Q: The target is a response regulatory domain-containing protein from Alphaproteobacteria.

Target sequence: MDRLLSSSPPYALVVEGHVLVRMDAVAILEDAGFRVLDVVTGDEAMHLLDQHGREFALLFIAVGLSGQHDGFALARKAASEHPHIGILVASGHHTPAPGDLPDTACFIEKPFSAGVVHDHLRRILPDDRKPEALKSGSSPLRGL

Starting nanobody, numbered sequentially along the chain: EVQLVESGGGLVQAGGSLRLSCVASGIGANIDAMAWYRQPPGNERDWVATIIGRSTGYADSVKGRFTVSRDNAKNTLYLQMNSLEPEDTATYYCWDIGSRIWGQGTLVTVSS

Folding the sequences together gives this model.
């Protein structure tokens, strides 16, 4: 019997050029219950969002991407064109200046932990766009 | 490991139709986030179509003529190609977005 298969786990898109950081972000988001796609450049990310933006609940962006869209520019464009997507921006070297991030985006510093990421996700995503493990009333994830 | 095998290519007259298949197999194989690309002779690979979940997207050059779909029971991705033109001549590849695996390709030749 098809119980709730129409409510498959939500997609997250990770945009990060550095392979080890990208794999870490992917693992953290998969542990939270997302189906995760990852790309290396802002241009690749924008292509997927332009064609498939409604499938994504979360965009996880590293600052300092190469190509037509840097991480801040990508966050601003995504917020404008896909307001349903939660946006989390991560950087190790760059604190956002006023106007760099859309008002609805959340910033975190590298290095980041699964707990910190999951806590931000619970705050920025509405329950109907969260994977089951992050929803209100769920048990805390490992390490909390 | 994931493996992708395309089939259904061949020689077809302009204006004709052809249906390509891409069967995914191996541990972790699924067809939820997939794409079709094509490589015309002597050129780079060009994006053709993408399917992620229930969402589909198409290159402008094929929109209205090509349809991407999947059969989850058979773990198979399809590309229905209608109103074929000589410019559609290429080797067609399926691409698994999540695992970053290419198929081996299937040749489509459209004669005038």
């Amino acid at each position: 019997m098809d119980r709730l298969l129409s409510s498959s786990p939500p997609y997250a898109l990770v945009v990060e050029g550095h392979v080890l950081v990208r794999m870490d972000a992917v693992a953290i988001l998969e542990d939270a219950g997302f189906r995760v796609l990852d790309v290396v450049t802002g241009d690749e990310a924008m292509h997927l969002l332009d064609q498939h933006g409604r499938e994504f609940a979360l965009l996880f962006i590293a600052v300092g991407l190469s190509g037509q869209h840097d991480g801040f520019a990508l966050a601003r464009k995504a917020a404008s064109e896909h307001p349903h997507i939660g946006i989390l921006v991560a950087s190790g070297h760059h604190t956002p200046a006023p106007g760099d991030l859309p008002d609805t985006a959340c910033f975190i510093e590298k290095p980041f932990s699964a707990g910190v990421v999951h806590d931000h996700l619970r705050r920025i995503l509405p329950d109907d766009r969260k994977p089951e493990a992050l929803k209100s009333g769920s048990s805390p994830l490992r390490g909390l | 490991e994931v493996q992708l095998v395309e089939s259904g290519g061949g020689l077809v007259q302009a204006g004709g139709s052809l249906r390509l298949s891409c069967v995914a197999s191996g541990i972790g194989a699924n067809i939820d986030a997939m794409a079709w690309y094509r490589q015309p002779p002597g050129n780079e690979r060009d994006w053709v179509a993408t399917i992620i979940g229930r969402s589909t997207g198409y290159a402008d050059s094929v929109k209205g003529r090509f349809t991407v779909s999947r059969d989850n029971a058979k773990n198979t991705l399809y590309l229905q190609m209608n109103s074929l033109e000589p410019e559609d001549t290429a080797t067609y590849y399926c691409w698994d977005i999540g695992s970053r695996i290419w198929g081996q390709g299937t040749l489509v030749t459209v004669s005038s």

A: All structures and outcomes here are computed rather than measured, with each mutation's effect inferred from a predicted model of the complex.

Q: What do the nanobody mutations S55D and I97T do in the first trial?

A: Predicted affinity is much lower, and the model cannot place the nanobody reliably. S55, in CDR2, hydrogen-bonds to the target's H52 and Q51 backbone and lies against its E55, which might repel an aspartate. I97, in CDR3, rests on the target's L37, where threonine offers less hydrophobic surface. Either mutation could be responsible.

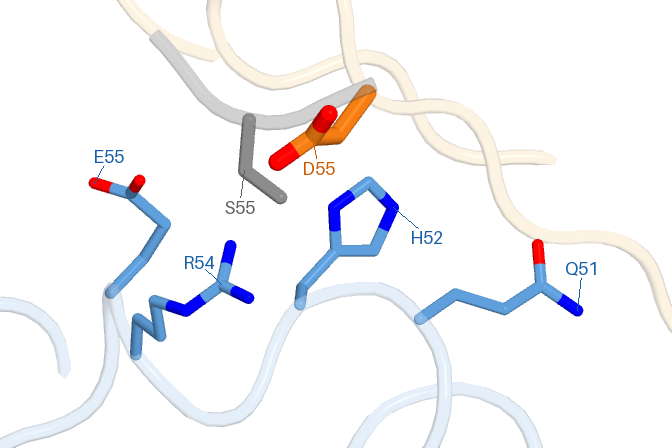
S55D beside target Q51, H52, R54 and E55, with the old side chain gray, the new one orange and target residues blue. Throughout, dashed lines are the polar contacts of just the one model drawn; the text counts only contacts that most of the models share.

Q: What about D32L with R54E, again on the starting nanobody?

A: This variant is far less likely to bind, by the model, and has no dependable pose. D32, in CDR1, makes a hydrogen bond to target Y11 and a salt bridge with target R35, and leucine's side chain can make neither. The nanobody's R54 only grazes target E55. That makes D32L the likelier cause, though this trial cannot separate them.

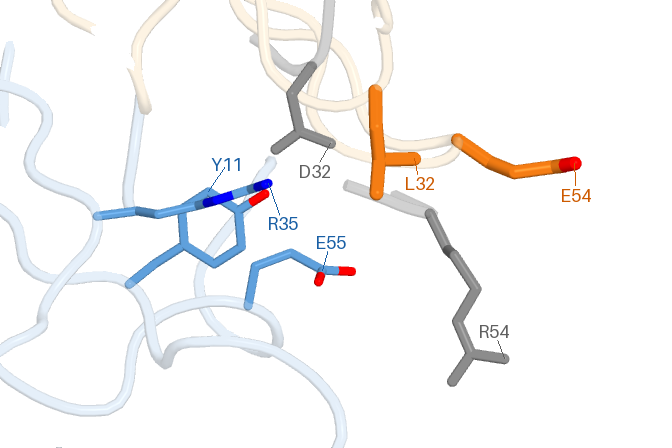
D32L and R54E with target Y11, R35 and E55.

Q: And S55T alone?

A: Predicted affinity is higher, and this becomes the best design so far. Threonine keeps a hydrogen bond to target H52, gives up the one to the Q51 backbone, and bonds to target E55 through both side chain and backbone. The backbone of nanobody R54 gains a bond to E55 too. The added methyl group may settle the loop while preserving the useful hydroxyl.

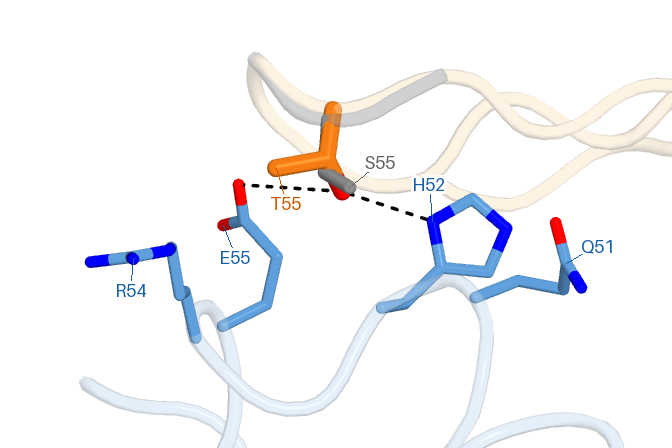
S55T among target Q51, H52, R54 and E55.

Q: With T55 carried forward, how does I52N fare?

A: By the model, binding is much less likely, and no convincing complex forms. In the starting design, this CDR2 isoleucine nestles among target Y11, L37, H52 and E55, spanning the strands and a helix. Asparagine is polar and probably a poor substitute against those rings and that leucine.

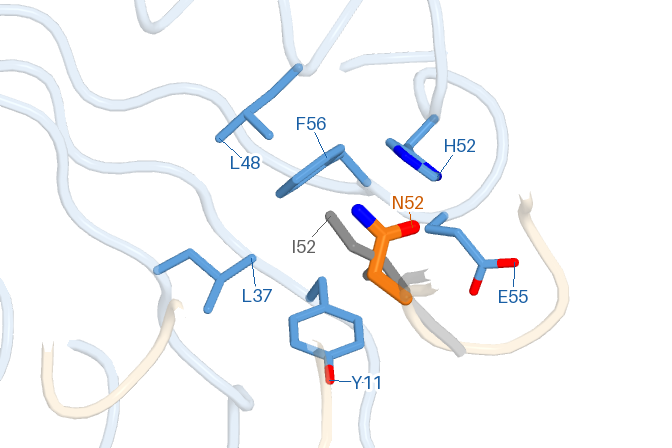
I52N, overlaid on the earlier pose, with target Y11, L37, L48, H52, E55 and F56.

Q: What if T50G accompanies I52N?

A: Predicted affinity again falls far below the best design so far, with the pose uncertain. Glycine removes the CDR2 side chain that leans on target H52. Since I52N alone already causes a large drop, the separate effect of T50G is unknown.

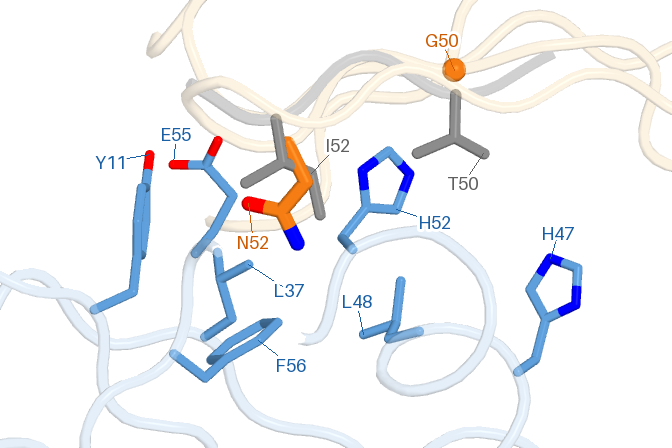
T50G and I52N, overlaid on the earlier pose, with target Y11, L37, H47, L48, H52, E55 and F56.

Q: How does I52H with G57K compare?

A: The pair is much less likely to bind, by the model, which finds no trustworthy placement. Histidine puts a polar ring where isoleucine packs. Nanobody G57 only brushes target Q51 and H52, so lysine adds bulk and charge at the edge of the contact. Their individual effects cannot be told apart.

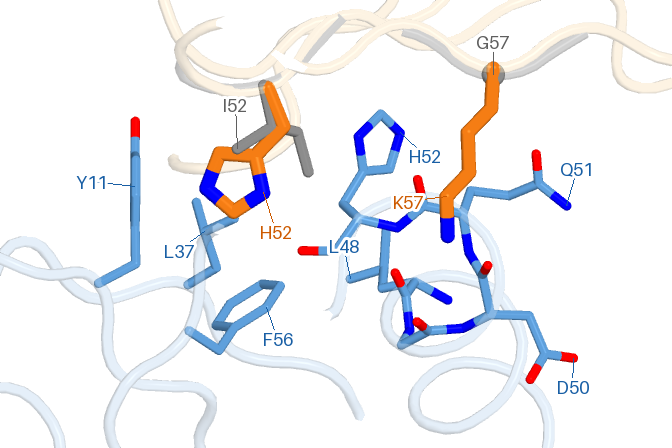
I52H and G57K, overlaid on the earlier pose, with target Y11, L37, L48, L49, D50, Q51, H52 and F56.

Q: What happens with I52Y?

A: Predicted affinity is far lower, again without a reliable pose. Tyrosine has plenty of surface to bury, but it is long and flat and may not fit between target Y11 and H52. Together with the asparagine result, this suggests the site needs a compact shape as well as hydrophobicity.

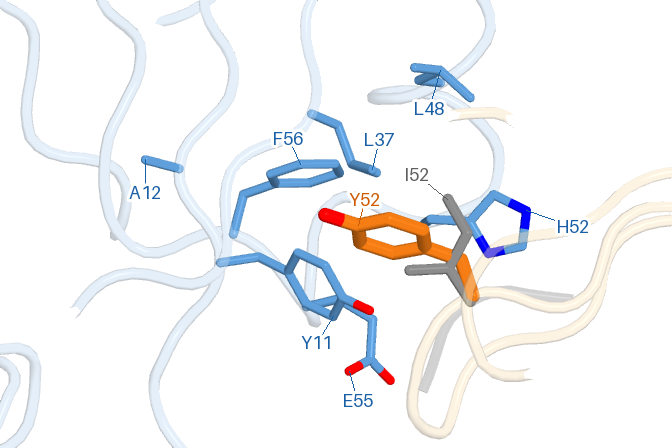
I52Y, overlaid on the earlier pose, with target Y11, A12, L37, L48, H52, E55 and F56.

Q: Back at nanobody position 55, what does T55R do?

A: It makes binding much less likely, by the model, and leaves the placement unresolved. Arginine could in principle pair with target E55, but it replaces the short hydroxyl side chain that bonds to both H52 and E55. Close-range fit seems to matter more here than opposite charge.

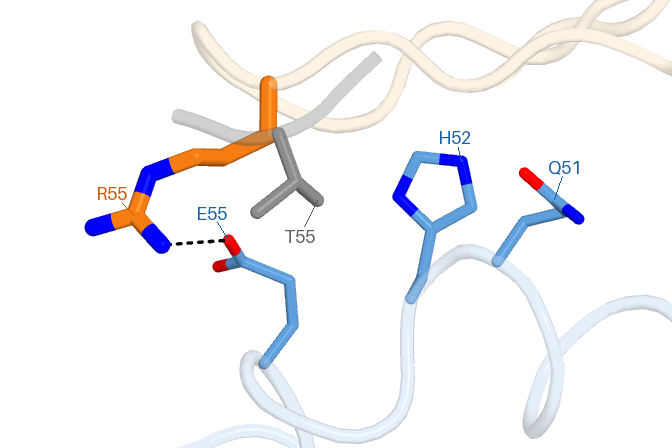
T55R near target Q51, H52 and E55.

Q: And T55Q?

A: Predicted affinity drops sharply, although this time there is a pose to inspect. Glutamine lies against target H52, R54 and E55, bonding to the R54 backbone and, through its own backbone, to H52. Threonine's hydrogen bonds to E55 are gone, and the longer side chain's new contacts apparently do not compensate.

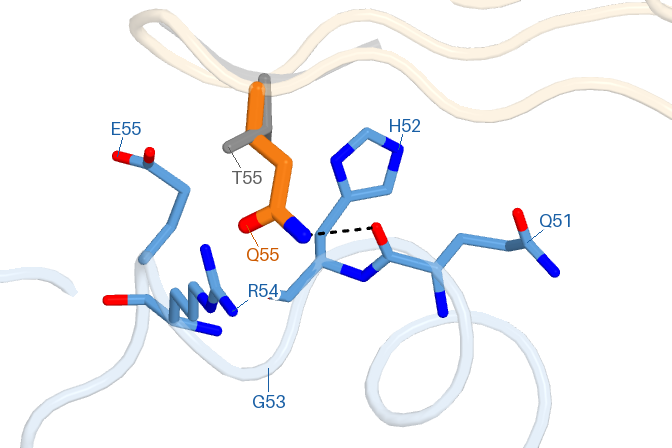
T55Q with target Q51, H52, G53, R54 and E55.

Q: What about the neighboring mutation T56S?

A: Predicted affinity is essentially unchanged, and T56 stays. Both threonine and serine make only glancing contact with target Q51 and H52, so the lost methyl group probably contributes little.

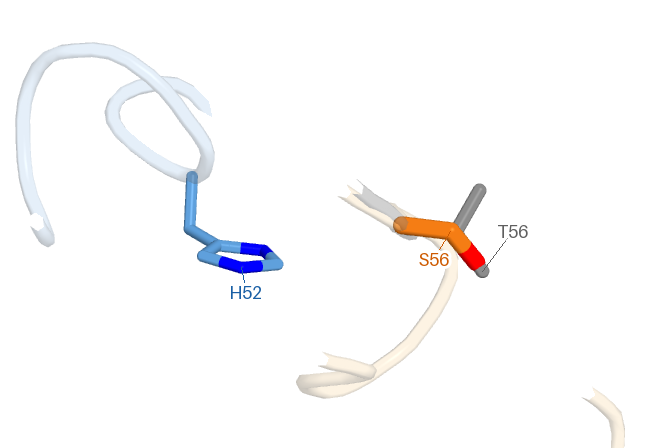
T56S beside target H52.

Q: In CDR3, how do G98Q and R100K fare together?

A: The pair is more likely to bind, by the model, and joins T55 in the best design so far. Glycine hardly reaches target L37, whereas glutamine packs against it. Lysine keeps arginine's salt bridge with target D38 and its hydrogen bond to that residue's backbone, while shedding a close approach to the positively charged target R22. Better packing, less repulsion or both could explain the gain.

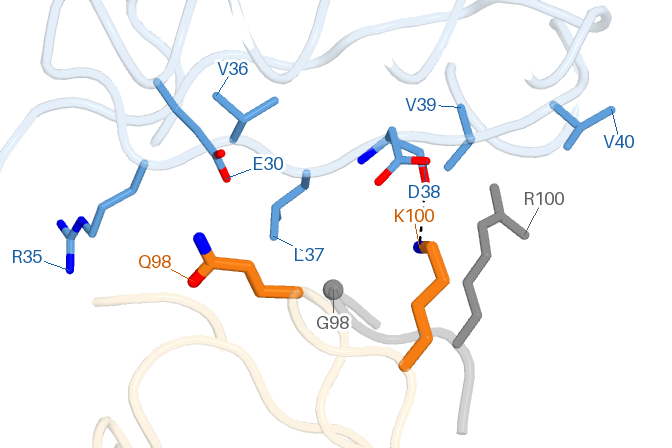
G98Q and R100K with target E30, R35, V36, L37, D38, V39 and V40.

Q: On that design, what does I97L do?

A: The model finds it about as likely to bind, so it is not kept. Leucine preserves the contact with target L37 and also reaches target L48, with no evident benefit. Either hydrophobic shape seems to serve.

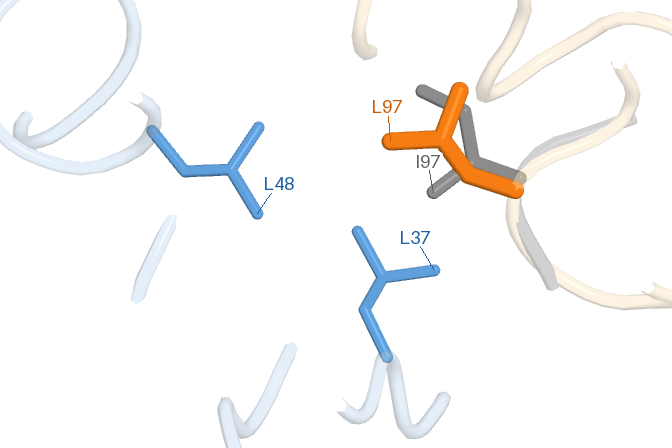
I97L against target L37 and L48.

Q: And I97L combined with R54E?

A: Predicted affinity holds about level, and neither mutation is carried forward. L97 still sits on target L37. Nanobody position 54 bonds to target E55 through its backbone, which glutamate supplies just as arginine does, and that may be why reversing the charge is tolerated.

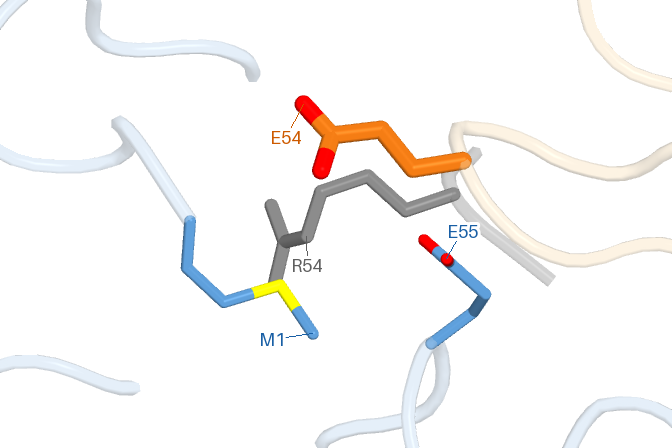
R54E with target M1 and E55.

Q: What comes of A33L with I51R?

A: The variant is far less likely to bind, by the model. In CDR1, leucine touches target Y11 and L37 as alanine does, while CDR2 position 51 has only slight contact with target H52 before and after. Nanobody D32, however, loses its hydrogen bond and packing with Y11 and its salt bridge with R35. The larger leucine may push its neighbor away, or arginine may disturb the fold, since position 51 usually points into a nanobody's core.

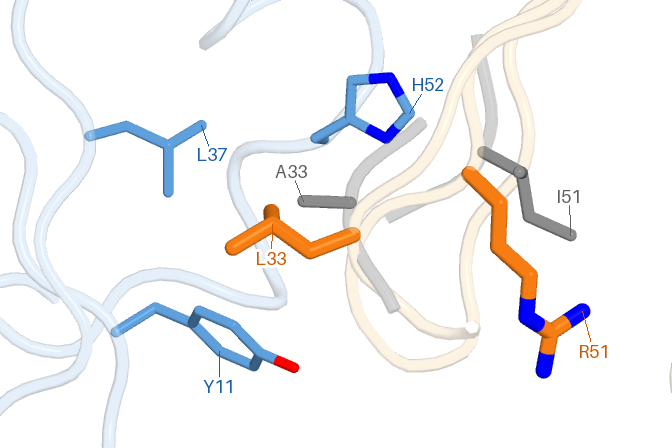
A33L and I51R with target Y11, L37 and H52.

Q: How about D32L with T55S?

A: Predicted affinity is lower. L32 packs on target L5 and R35, but the salt bridge and the contacts with Y11 disappear. S55 keeps a hydrogen bond to target H52 and regains the one to the Q51 backbone, yet loses threonine's side-chain bond to E55. Both probably cost something, as threonine outperforms serine in the earlier comparison.

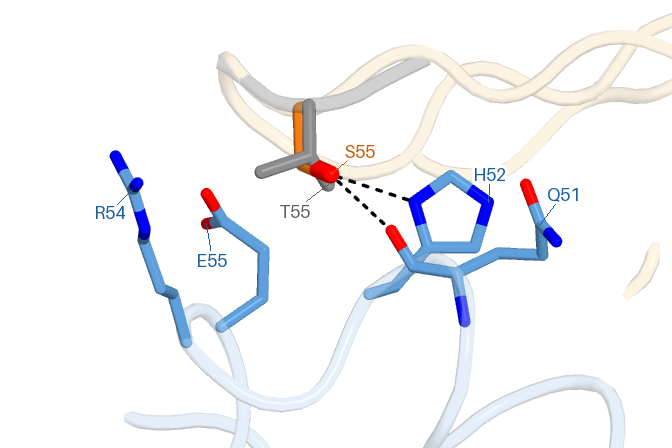
T55S among target Q51, H52, R54 and E55.

Q: What does R54E do by itself?

A: It leaves predicted affinity about the same, and R54 stays. The backbone hydrogen bond to target E55 persists. This points toward D32L as the main problem in the second trial, although that pair is built on the starting design.

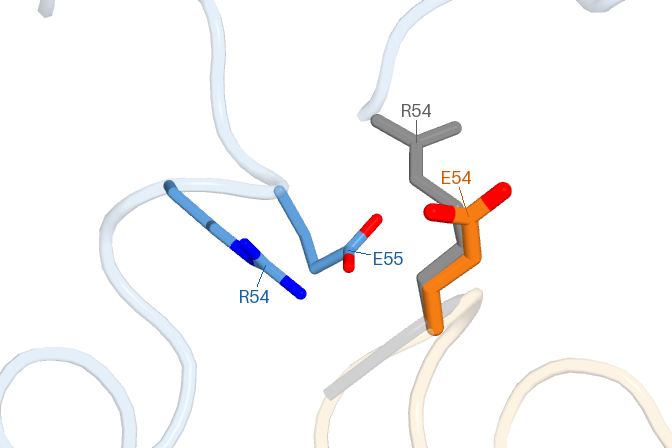
Nanobody R54E beside target R54 and E55.

Q: Which design comes out best overall?

A: The one carrying S55T, G98Q and R100K. Its predicted affinity is much higher than the starting nanobody's, and its interface is modelled with confidence.

Final sequence: EVQLVESGGGLVQAGGSLRLSCVASGIGANIDAMAWYRQPPGNERDWVATIIGRTTGYADSVKGRFTVSRDNAKNTLYLQMNSLEPEDTATYYCWDIQSKIWGQGTLVTVSS

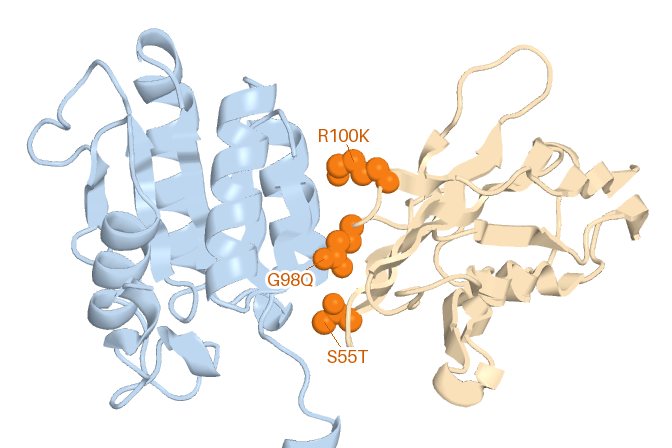
The final complex, with the target pale blue, the nanobody pale orange and side chains that differ from the start as orange spheres.

Q: What does this target want from a binder?

A: The predictions favor a compact hydrophobic center with short polar contacts around it. Nanobody position 52 does best with isoleucine, against target Y11, H52 and E55, and position 55 with threonine, bonding to H52 and E55. Nanobody W47 and T50 also rest on that helix, though neither is varied alone.

Along the target's strands, the favored arrangement has an aspartate at nanobody position 32 for Y11 and R35, a small alanine at 33, and isoleucine or leucine at 97 on L37. Q98 adds packing on L37 and K100 pairs with D38, a benefit shown only for the two together. Nanobody positions 54 and 56 tolerate the substitutions tried.

The predictions argue against polar or aromatic residues at 52, long side chains at 55, and changes that break D32's bonds. Aspartate at 55, threonine at 97, leucine at 33 and arginine at 51 also call for caution, though each appears only alongside another mutation.